A tryptophan sits in a loop of this C-type cytochrome from a Deltaproteobacteria bacterium, offering a binder its broad aromatic ring. Prolines and other nonpolar residues, together with a helix bearing an isoleucine and a tyrosine, make up much of the remaining site.

The target sequence: MRRIAALWLAPVLLWGASLALNAGAADADPAKGKQIYEIYCQTCHGPTGDGQGPVGKSLQPPPRDFTAGDFKFGGTNQDIFDVITNGAAVKGGSPLMAPWGAVIPEADRWALVKYIRSLKK

The starting minibinder, 69 residues long: SEEEEDNKKLLELWKLIVELARRKAAGKLDKKFNKIAEKARKKIKKIGKKLPKDKSFKALVIIFKPIQQ

The two are predicted to dock like this:
């Protein structure tokens, strides 16, 4: 009984483990940060971080311009991480800056912070 | 104008994406979440090749697929 159940569960567990976007692993590098930015941020903030993405051009207030290095809700890595995680609305900012904490794994949010800071001129 | 109408469609699509992210953050992965996700997919098909080429919206609709309960 145990051997049969283990055989049937092992394929399912391996298949189920593929759902683990194992974000804590090697995904915290700068190339990953750029990749995440292109999916979640670029359409509003633009490919250079200037706030002039295809959607961002139409927003009032405009999306934050990362090239200026001026972060409205605090400029530490943790401050930027918190905005990505919780969105801007909880701090009185635009509700169109969505909370990504349940979507983007934690390690990828840190990689994203590093990438965003690299857009400062 | 046609550009102004296209930008309005993109903004409406983004508002759906934001609501999906907000509901996922709140753990509200219910029939309303699925309805919003389906609405976003339909709007992506309607906009078609006028979508930004950065692939952002196509990736996001996959991430927010309807959830089996």
């Amino acid at each position: 009984m145990r051997r049969i159940a283990a055989l049937w569960l092992a394929p399912v567990l391996l298949w189920g483990a593929s759902l683990a976007l194992n974000a804590g692993a090697a995904d915290a590098d700068p190339a990953k940060g750029k990749q995440i930015y292109e999916i979640y941020c670029q359409t509003c903030h633009g490919p250079t971080g200037d706030g002039q993405g295809p959607v961002g051009k139409s927003l009032q207030p405009p999306p934050r311009d990362f090239t200026a290095g001026d972060f409205k809700f605090g400029g530490t890595n943790q401050d930027i991480f918190d905005v990505i995680t919780n969105g801007a609305a909880v701090k009185g900012g635009s509700p169109l800056m969505a909370p990504w904490g349940a979507v983007i794994p934690e390690a990828d949010r840190w990689a994203l912070v590093k990438y965003i800071r690299s857009l400062k001129k | 104008s046609e550009e102004e109408e296209d930008n309005k469609k993109l903004l409406e699509l983004w508002k759906l994406i934001v609501e999906l992210a907000r509901r996922k953050a709140a753990g509200k992965l219910d029939k309303k979440f699925n309805k919003i996700a389906e609405k976003a997919r339909k709007k992506i098909k309607k906009i078609g090749k006028k979508l930004p080429k950065d692939k952002s919206f196509k990736a996001l609709v996959i991430i927010f697929k309807p959830i089996q309960q």

Every structure and binding effect here comes from a computer model's assessment, and none is measured.

At the start, the binder's first helix lays W14, V18, A21, K24 and A25 along the target loop containing that tryptophan, W100. Its third helix brings A59, L60 and I63 against the target's I39 and Y40. Each trial mutates the parent sequence, meaning the best design so far, and mutations always refer to the binder.

What happens when K24Y puts an aromatic ring in the first helix?

Result: The modelled interface deteriorates sharply. The lysine rests against target A102 and V103, whereas the tyrosine variant cannot be placed reliably. A rigid ring may fit poorly where a flexible chain can bend aside.

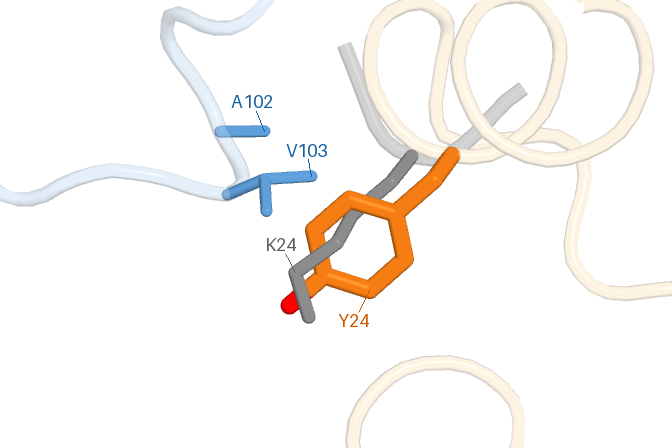
K24Y beside target A102 and V103, with the old side chain gray, the new one orange and target residues blue. Only one of the repeated predictions is pictured each time, with dashes for its possible hydrogen bonds; the text counts only contacts that most of the models share.

How does the third helix respond to the charges of L60K and I63E?

Result: The variant underperforms badly in silico. Binder L60 normally covers target I39, Y40 and W100, with I63 also against Y40, but now no dependable binding arrangement emerges. Burying charges on this nonpolar patch is probably costly.

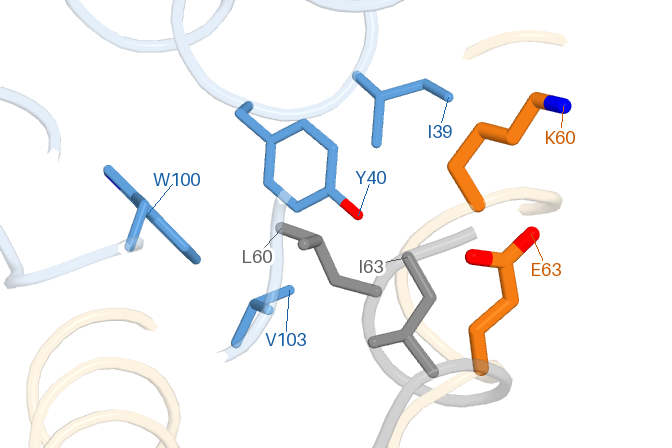
L60K and I63E overlaid on the earlier pose, with target I39, Y40, W100 and V103.

What about K15V together with L60Q?

Result: This pair is predicted to diminish binding. Binder Q60 hydrogen-bonds to the backbone of target I39 but gives up leucine's nonpolar packing, while position 15 loses its faint touch on target L96. The lost packing is a plausible cause, although the mutations are not tested separately.

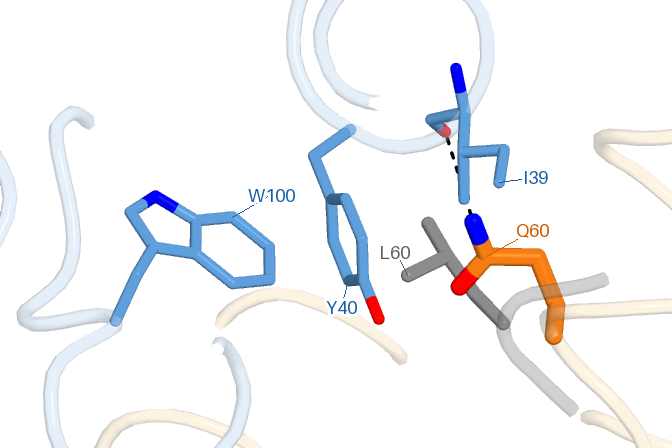
L60Q with target I39, Y40 and W100.

Do the conservative swaps I63V and F64Y make a difference?

Result: The modelled interface deteriorates. In the parent sequence, I63 lies against target Y40, and F64 against target W100 and V103. Both replacements only graze those partners, suggesting that a shorter chain, an added hydroxyl or both loosen the fit.

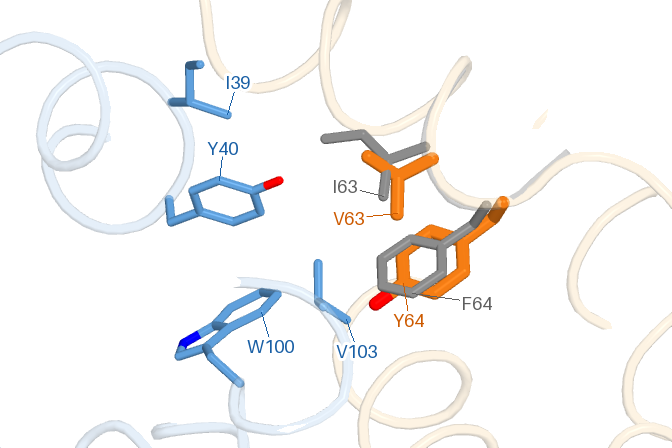
I63V and F64Y near target I39, Y40, W100 and V103.

How does a tryptophan fare, in K24W?

Result: It underperforms by a wide margin in silico. Lysine's contact with target A102 and V103 gives way to a complex the model cannot settle on. As with tyrosine, the likely lesson is that this edge has little room for a ring.

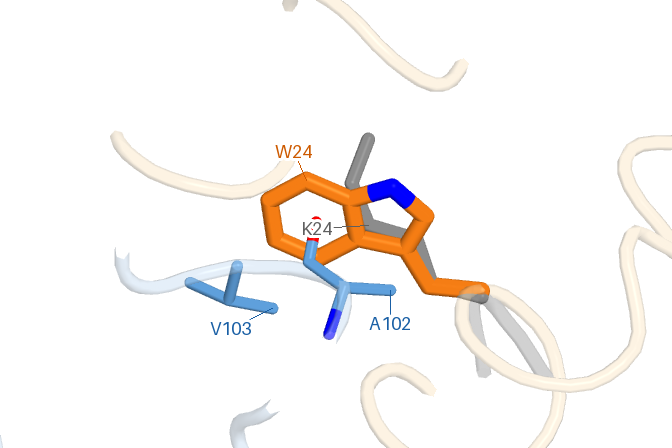
K24W superimposed on the earlier pose, beside target A102 and V103.

What follows from pairing A25S with P52G?

Result: Predicted binding is essentially unchanged. Serine keeps alanine's contact with target P99, while glycine in the binder's loop lets go of target P54. Binder N7 and L10 take up P54 instead, and E3 forms a salt bridge with target K57, perhaps offsetting the losses. Neither mutation is kept.

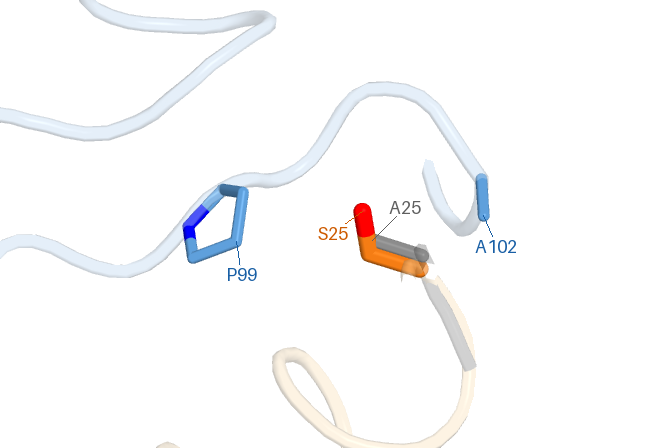
A25S next to target P99 and A102.

What does a polar side chain do in V18Q?

Result: The variant holds level in silico and is not adopted. Valine lies against target L96 and A98; glutamine still meets A98 and hydrogen-bonds to the backbone of both. Binder W14 loses its own bond to the L96 backbone, so this looks like an even trade along a loop with accessible polar groups.

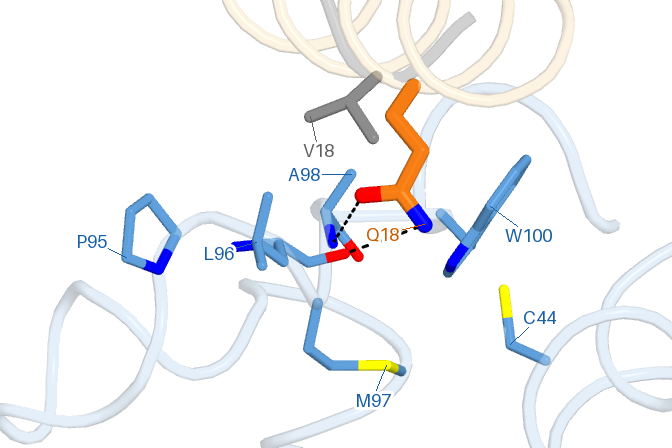
V18Q among target C44, P95, L96, M97, A98 and W100.

Where do K15I and A59S take the design?

Result: The modelled interface improves, and both mutations enter the parent sequence. Before and after, binder position 15 only brushes target L96 and position 59 sits against target I39. The contacts do not explain the gain.

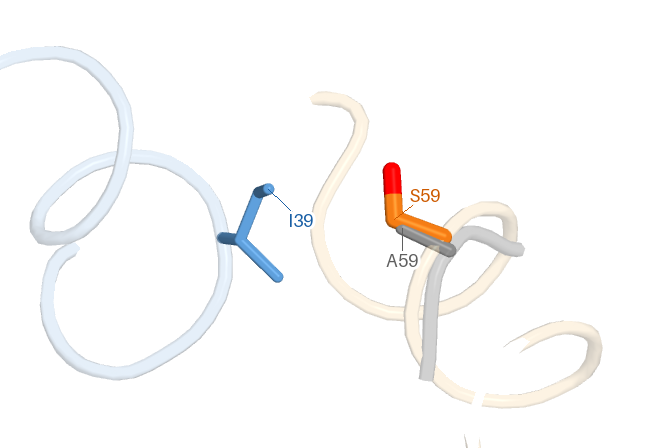
A59S beside target I39.

What if the first helix takes on W14E and A21L?

Result: Together they are predicted to diminish binding severely. Binder W14 spans target T43, C44, V55, L96 and W100, and A21 tucks against W100; the variant has no trustworthy docking position. Glutamate presumably cannot replace the large ring, and leucine may crowd a spot suited to alanine.

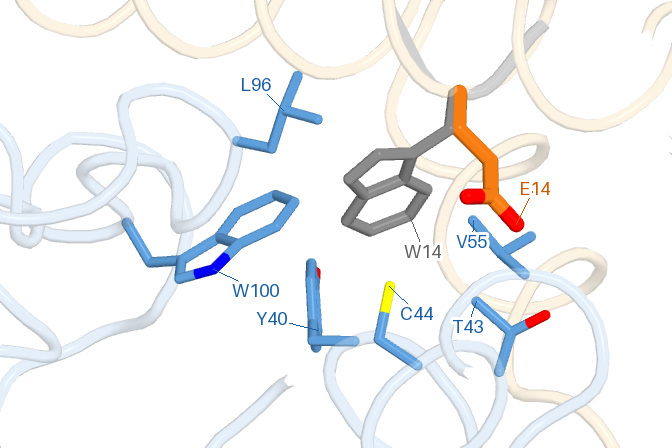
W14E laid over the earlier pose, with target Y40, T43, C44, V55, L96 and W100.

How does A25S behave alone, in the current parent sequence?

Result: It underperforms heavily in silico. Serine still meets target P99, but binder W14 loses hold of target L96, and R22 drops its hydrogen bond to the backbone of target P95. The same mutation was tolerated alongside P52G in the starting design, so its effect seems to depend on the surrounding sequence.

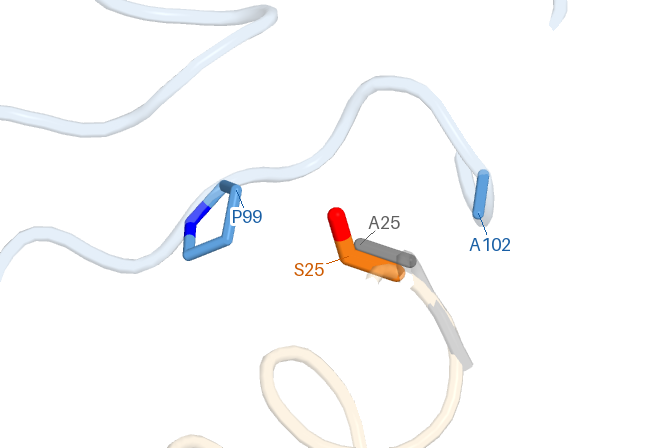
A25S with target P99 and A102.

What comes of combining A21Q and D54E?

Result: A steep deterioration of the modelled interface follows. Binder A21 had nestled against target W100, while D54 only skimmed target Q42, T43 and P54. The variant's placement is too uncertain to interpret, but crowding at position 21 would fit both this trial and the one containing A21L.

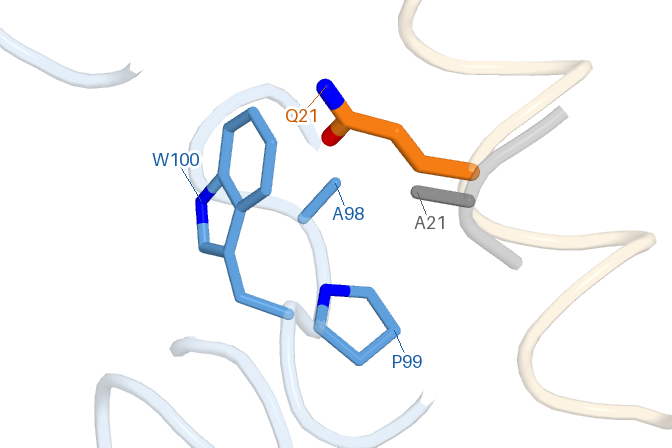
A21Q near target A98, P99 and W100.

What do L10Y and P66A do, on separate helices?

Result: They are predicted to boost binding greatly, and both join the parent sequence. Binder L10 had grazed target V55, whereas Y10 leans on target P54. A66 lightly meets target Y40 and V103, where proline had no lasting contact. Elsewhere, binder E3 pairs with target K57, and S59 bonds to the backbone of target E38. Removing a proline may regularize the third helix, though this trial alone cannot assign credit.

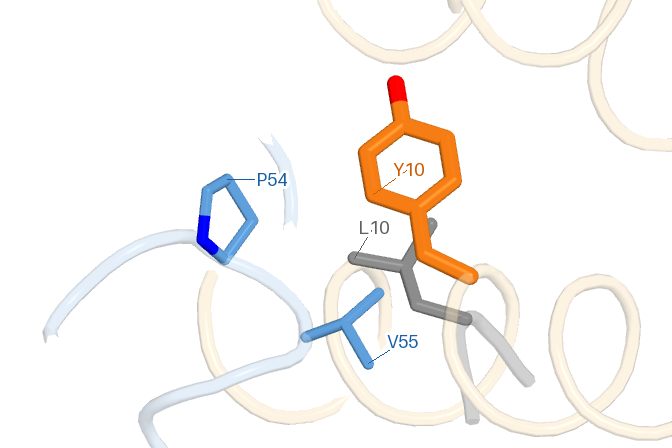
L10Y beside target P54 and V55.

How is the extra bulk of V18I and I62Y received?

Result: The modelled interface deteriorates dramatically. Binder I18 retains target L96 and A98, and Y62 adds target Y40 to the existing contact with I39. Binder W14 loses its hydrogen bond to L96, but that also happened without penalty in V18Q, so the size of the drop is unexplained.

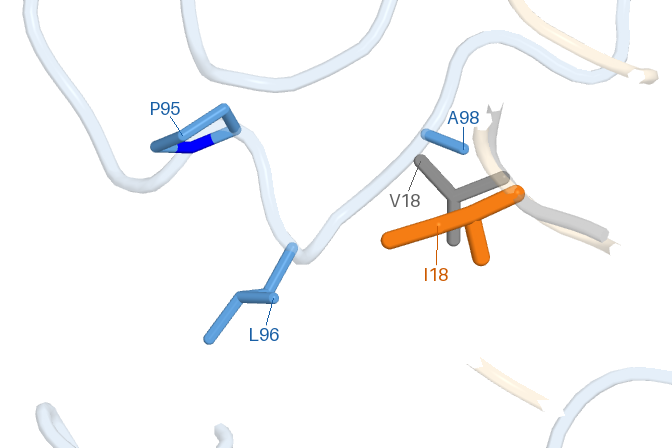
V18I with target P95, L96 and A98.

What is the effect of L11A plus R22P?

Result: The variant falls far below the parent sequence in silico. Binder position 11 exchanges several glancing contacts for packing against target S58, and P22 meets target P99 in place of arginine's bond to the P95 backbone. Binder A21 leaves target W100, and A25 leaves P99. Proline may distort the helix and pull these alanines out of position.

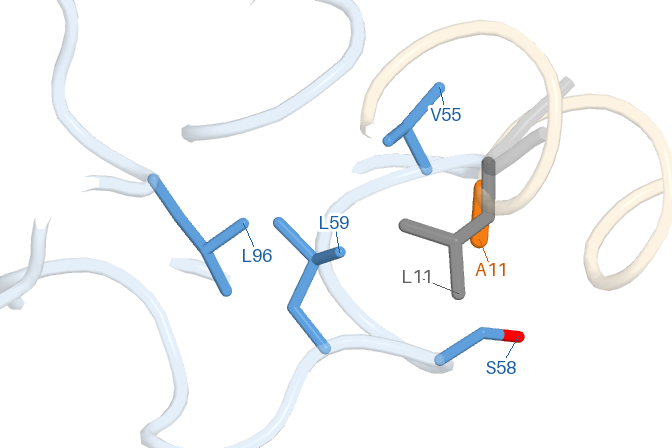
L11A among target V55, S58, L59 and L96.

What changes when W14F swaps one aromatic ring for another?

Result: The swap is predicted to diminish binding drastically. Phenylalanine keeps target C44 and V55 but no longer lies against L96 or W100, and it lacks the ring NH to bond with the L96 backbone. This single mutation suggests that the site rewards tryptophan's reach, possibly helped by its hydrogen bond.

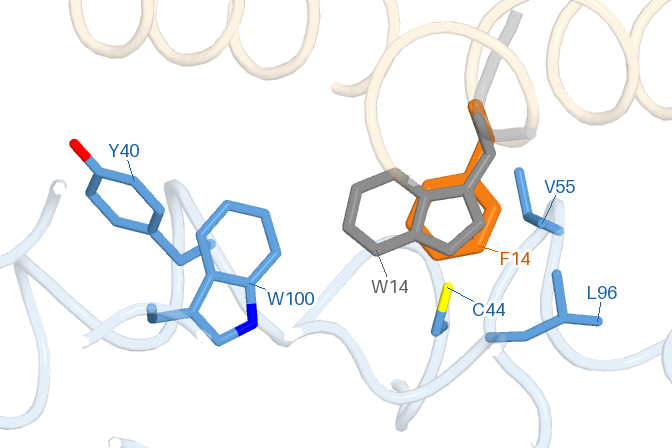
W14F surrounded by target Y40, C44, V55, L96 and W100.

How do I63M and A66N play out on the third helix?

Result: The pair underperforms in silico. Methionine covers target I39, Y40 and W100 just as isoleucine does, and asparagine turns a light touch on Y40 into a hydrogen bond. However, binder A21 loses target W100, hinting that a local gain can unsettle the neighbouring helix.

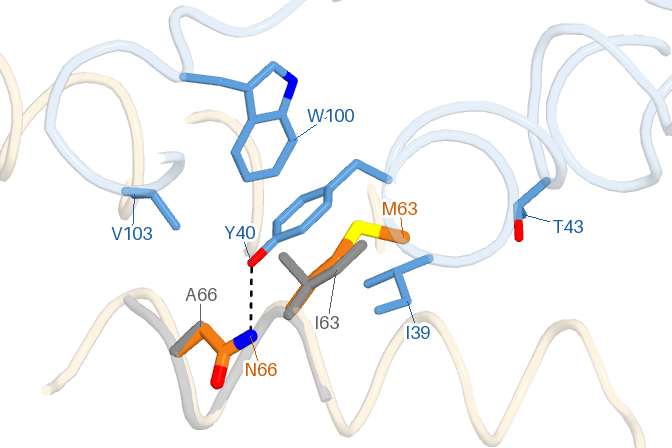
I63M and A66N with target I39, Y40, T43, W100 and V103.

What happens when Y10L restores the original leucine?

Result: It outperforms the parent sequence in silico and is carried forward. Leucine only brushes target P54 and V55, where tyrosine pressed against P54. Yet binder N7 now bonds to the P54 backbone, L11 settles against V55, and S56 bonds to target T43, so the smaller residue may allow closer seating. With L10Y undone, the earlier large gain can be credited to P66A.

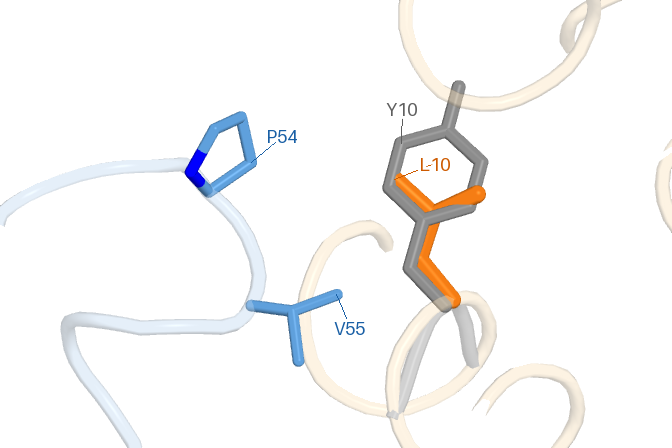
Y10L next to target P54 and V55.

How do E3R and N7A affect the start of the first helix?

Result: The modelled interface deteriorates. Arginine removes the salt bridge with target K57, a like charge, and alanine cannot make asparagine's hydrogen bond to the backbone of target P54. Either loss could be responsible.

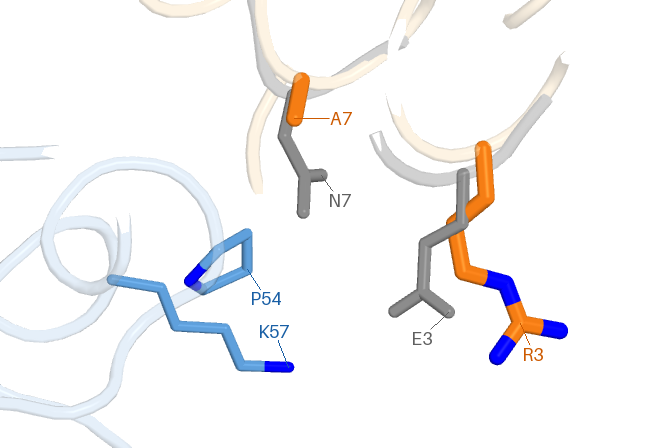
E3R and N7A near target P54 and K57.

Does K55N shift the prediction?

Result: The variant performs about the same in silico and is not retained. Lysine only skims target Q42, and asparagine makes no consistent contact, as might be expected of a peripheral position.

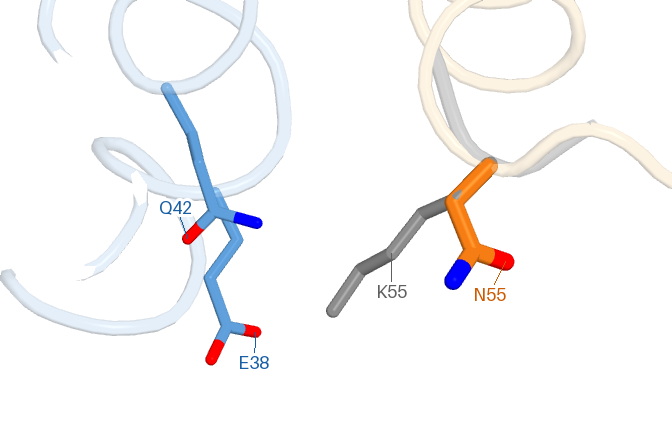
K55N beside target E38 and Q42.

The best design overall carries K15I, A59S and P66A. It far outperforms the starting design in silico, and its interface is predicted with confidence.

Its sequence: SEEEEDNKKLLELWILIVELARRKAAGKLDKKFNKIAEKARKKIKKIGKKLPKDKSFKSLVIIFKAIQQ

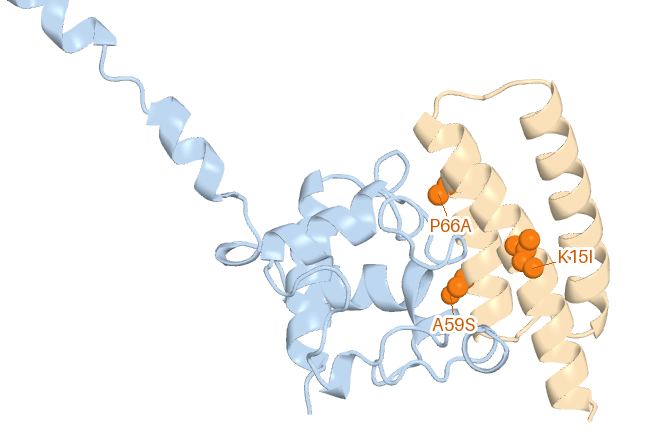
The final complex, with the target pale blue, the binder pale orange and side chains that differ from the start as orange spheres.

For this target, the predictions favor a tryptophan at binder position 14, reaching across target C44, V55 and W100 and bonding to the L96 backbone. Along the same helix, they favor alanines at 21 and 25 against target W100 and P99, and a flexible lysine at 24. Position 18 accepts valine or glutamine, and leucine is preferred to tyrosine at 10. Binder E3 and N7 supply polar partners for target K57 and the P54 backbone.

On the third helix, the predictions favor nonpolar cover for target I39, Y40 and W100, provided by binder I62 and I63, with alanine replacing proline at 66. Serines at 56 and 59 add hydrogen bonds, though S59's predicted benefit is seen only together with I15. The clearest things to avoid are rings at 24 and a smaller residue at 14. Paired mutations also argue, less directly, against bulk at 21, proline at 22, and polar or charged side chains at 60 and 63.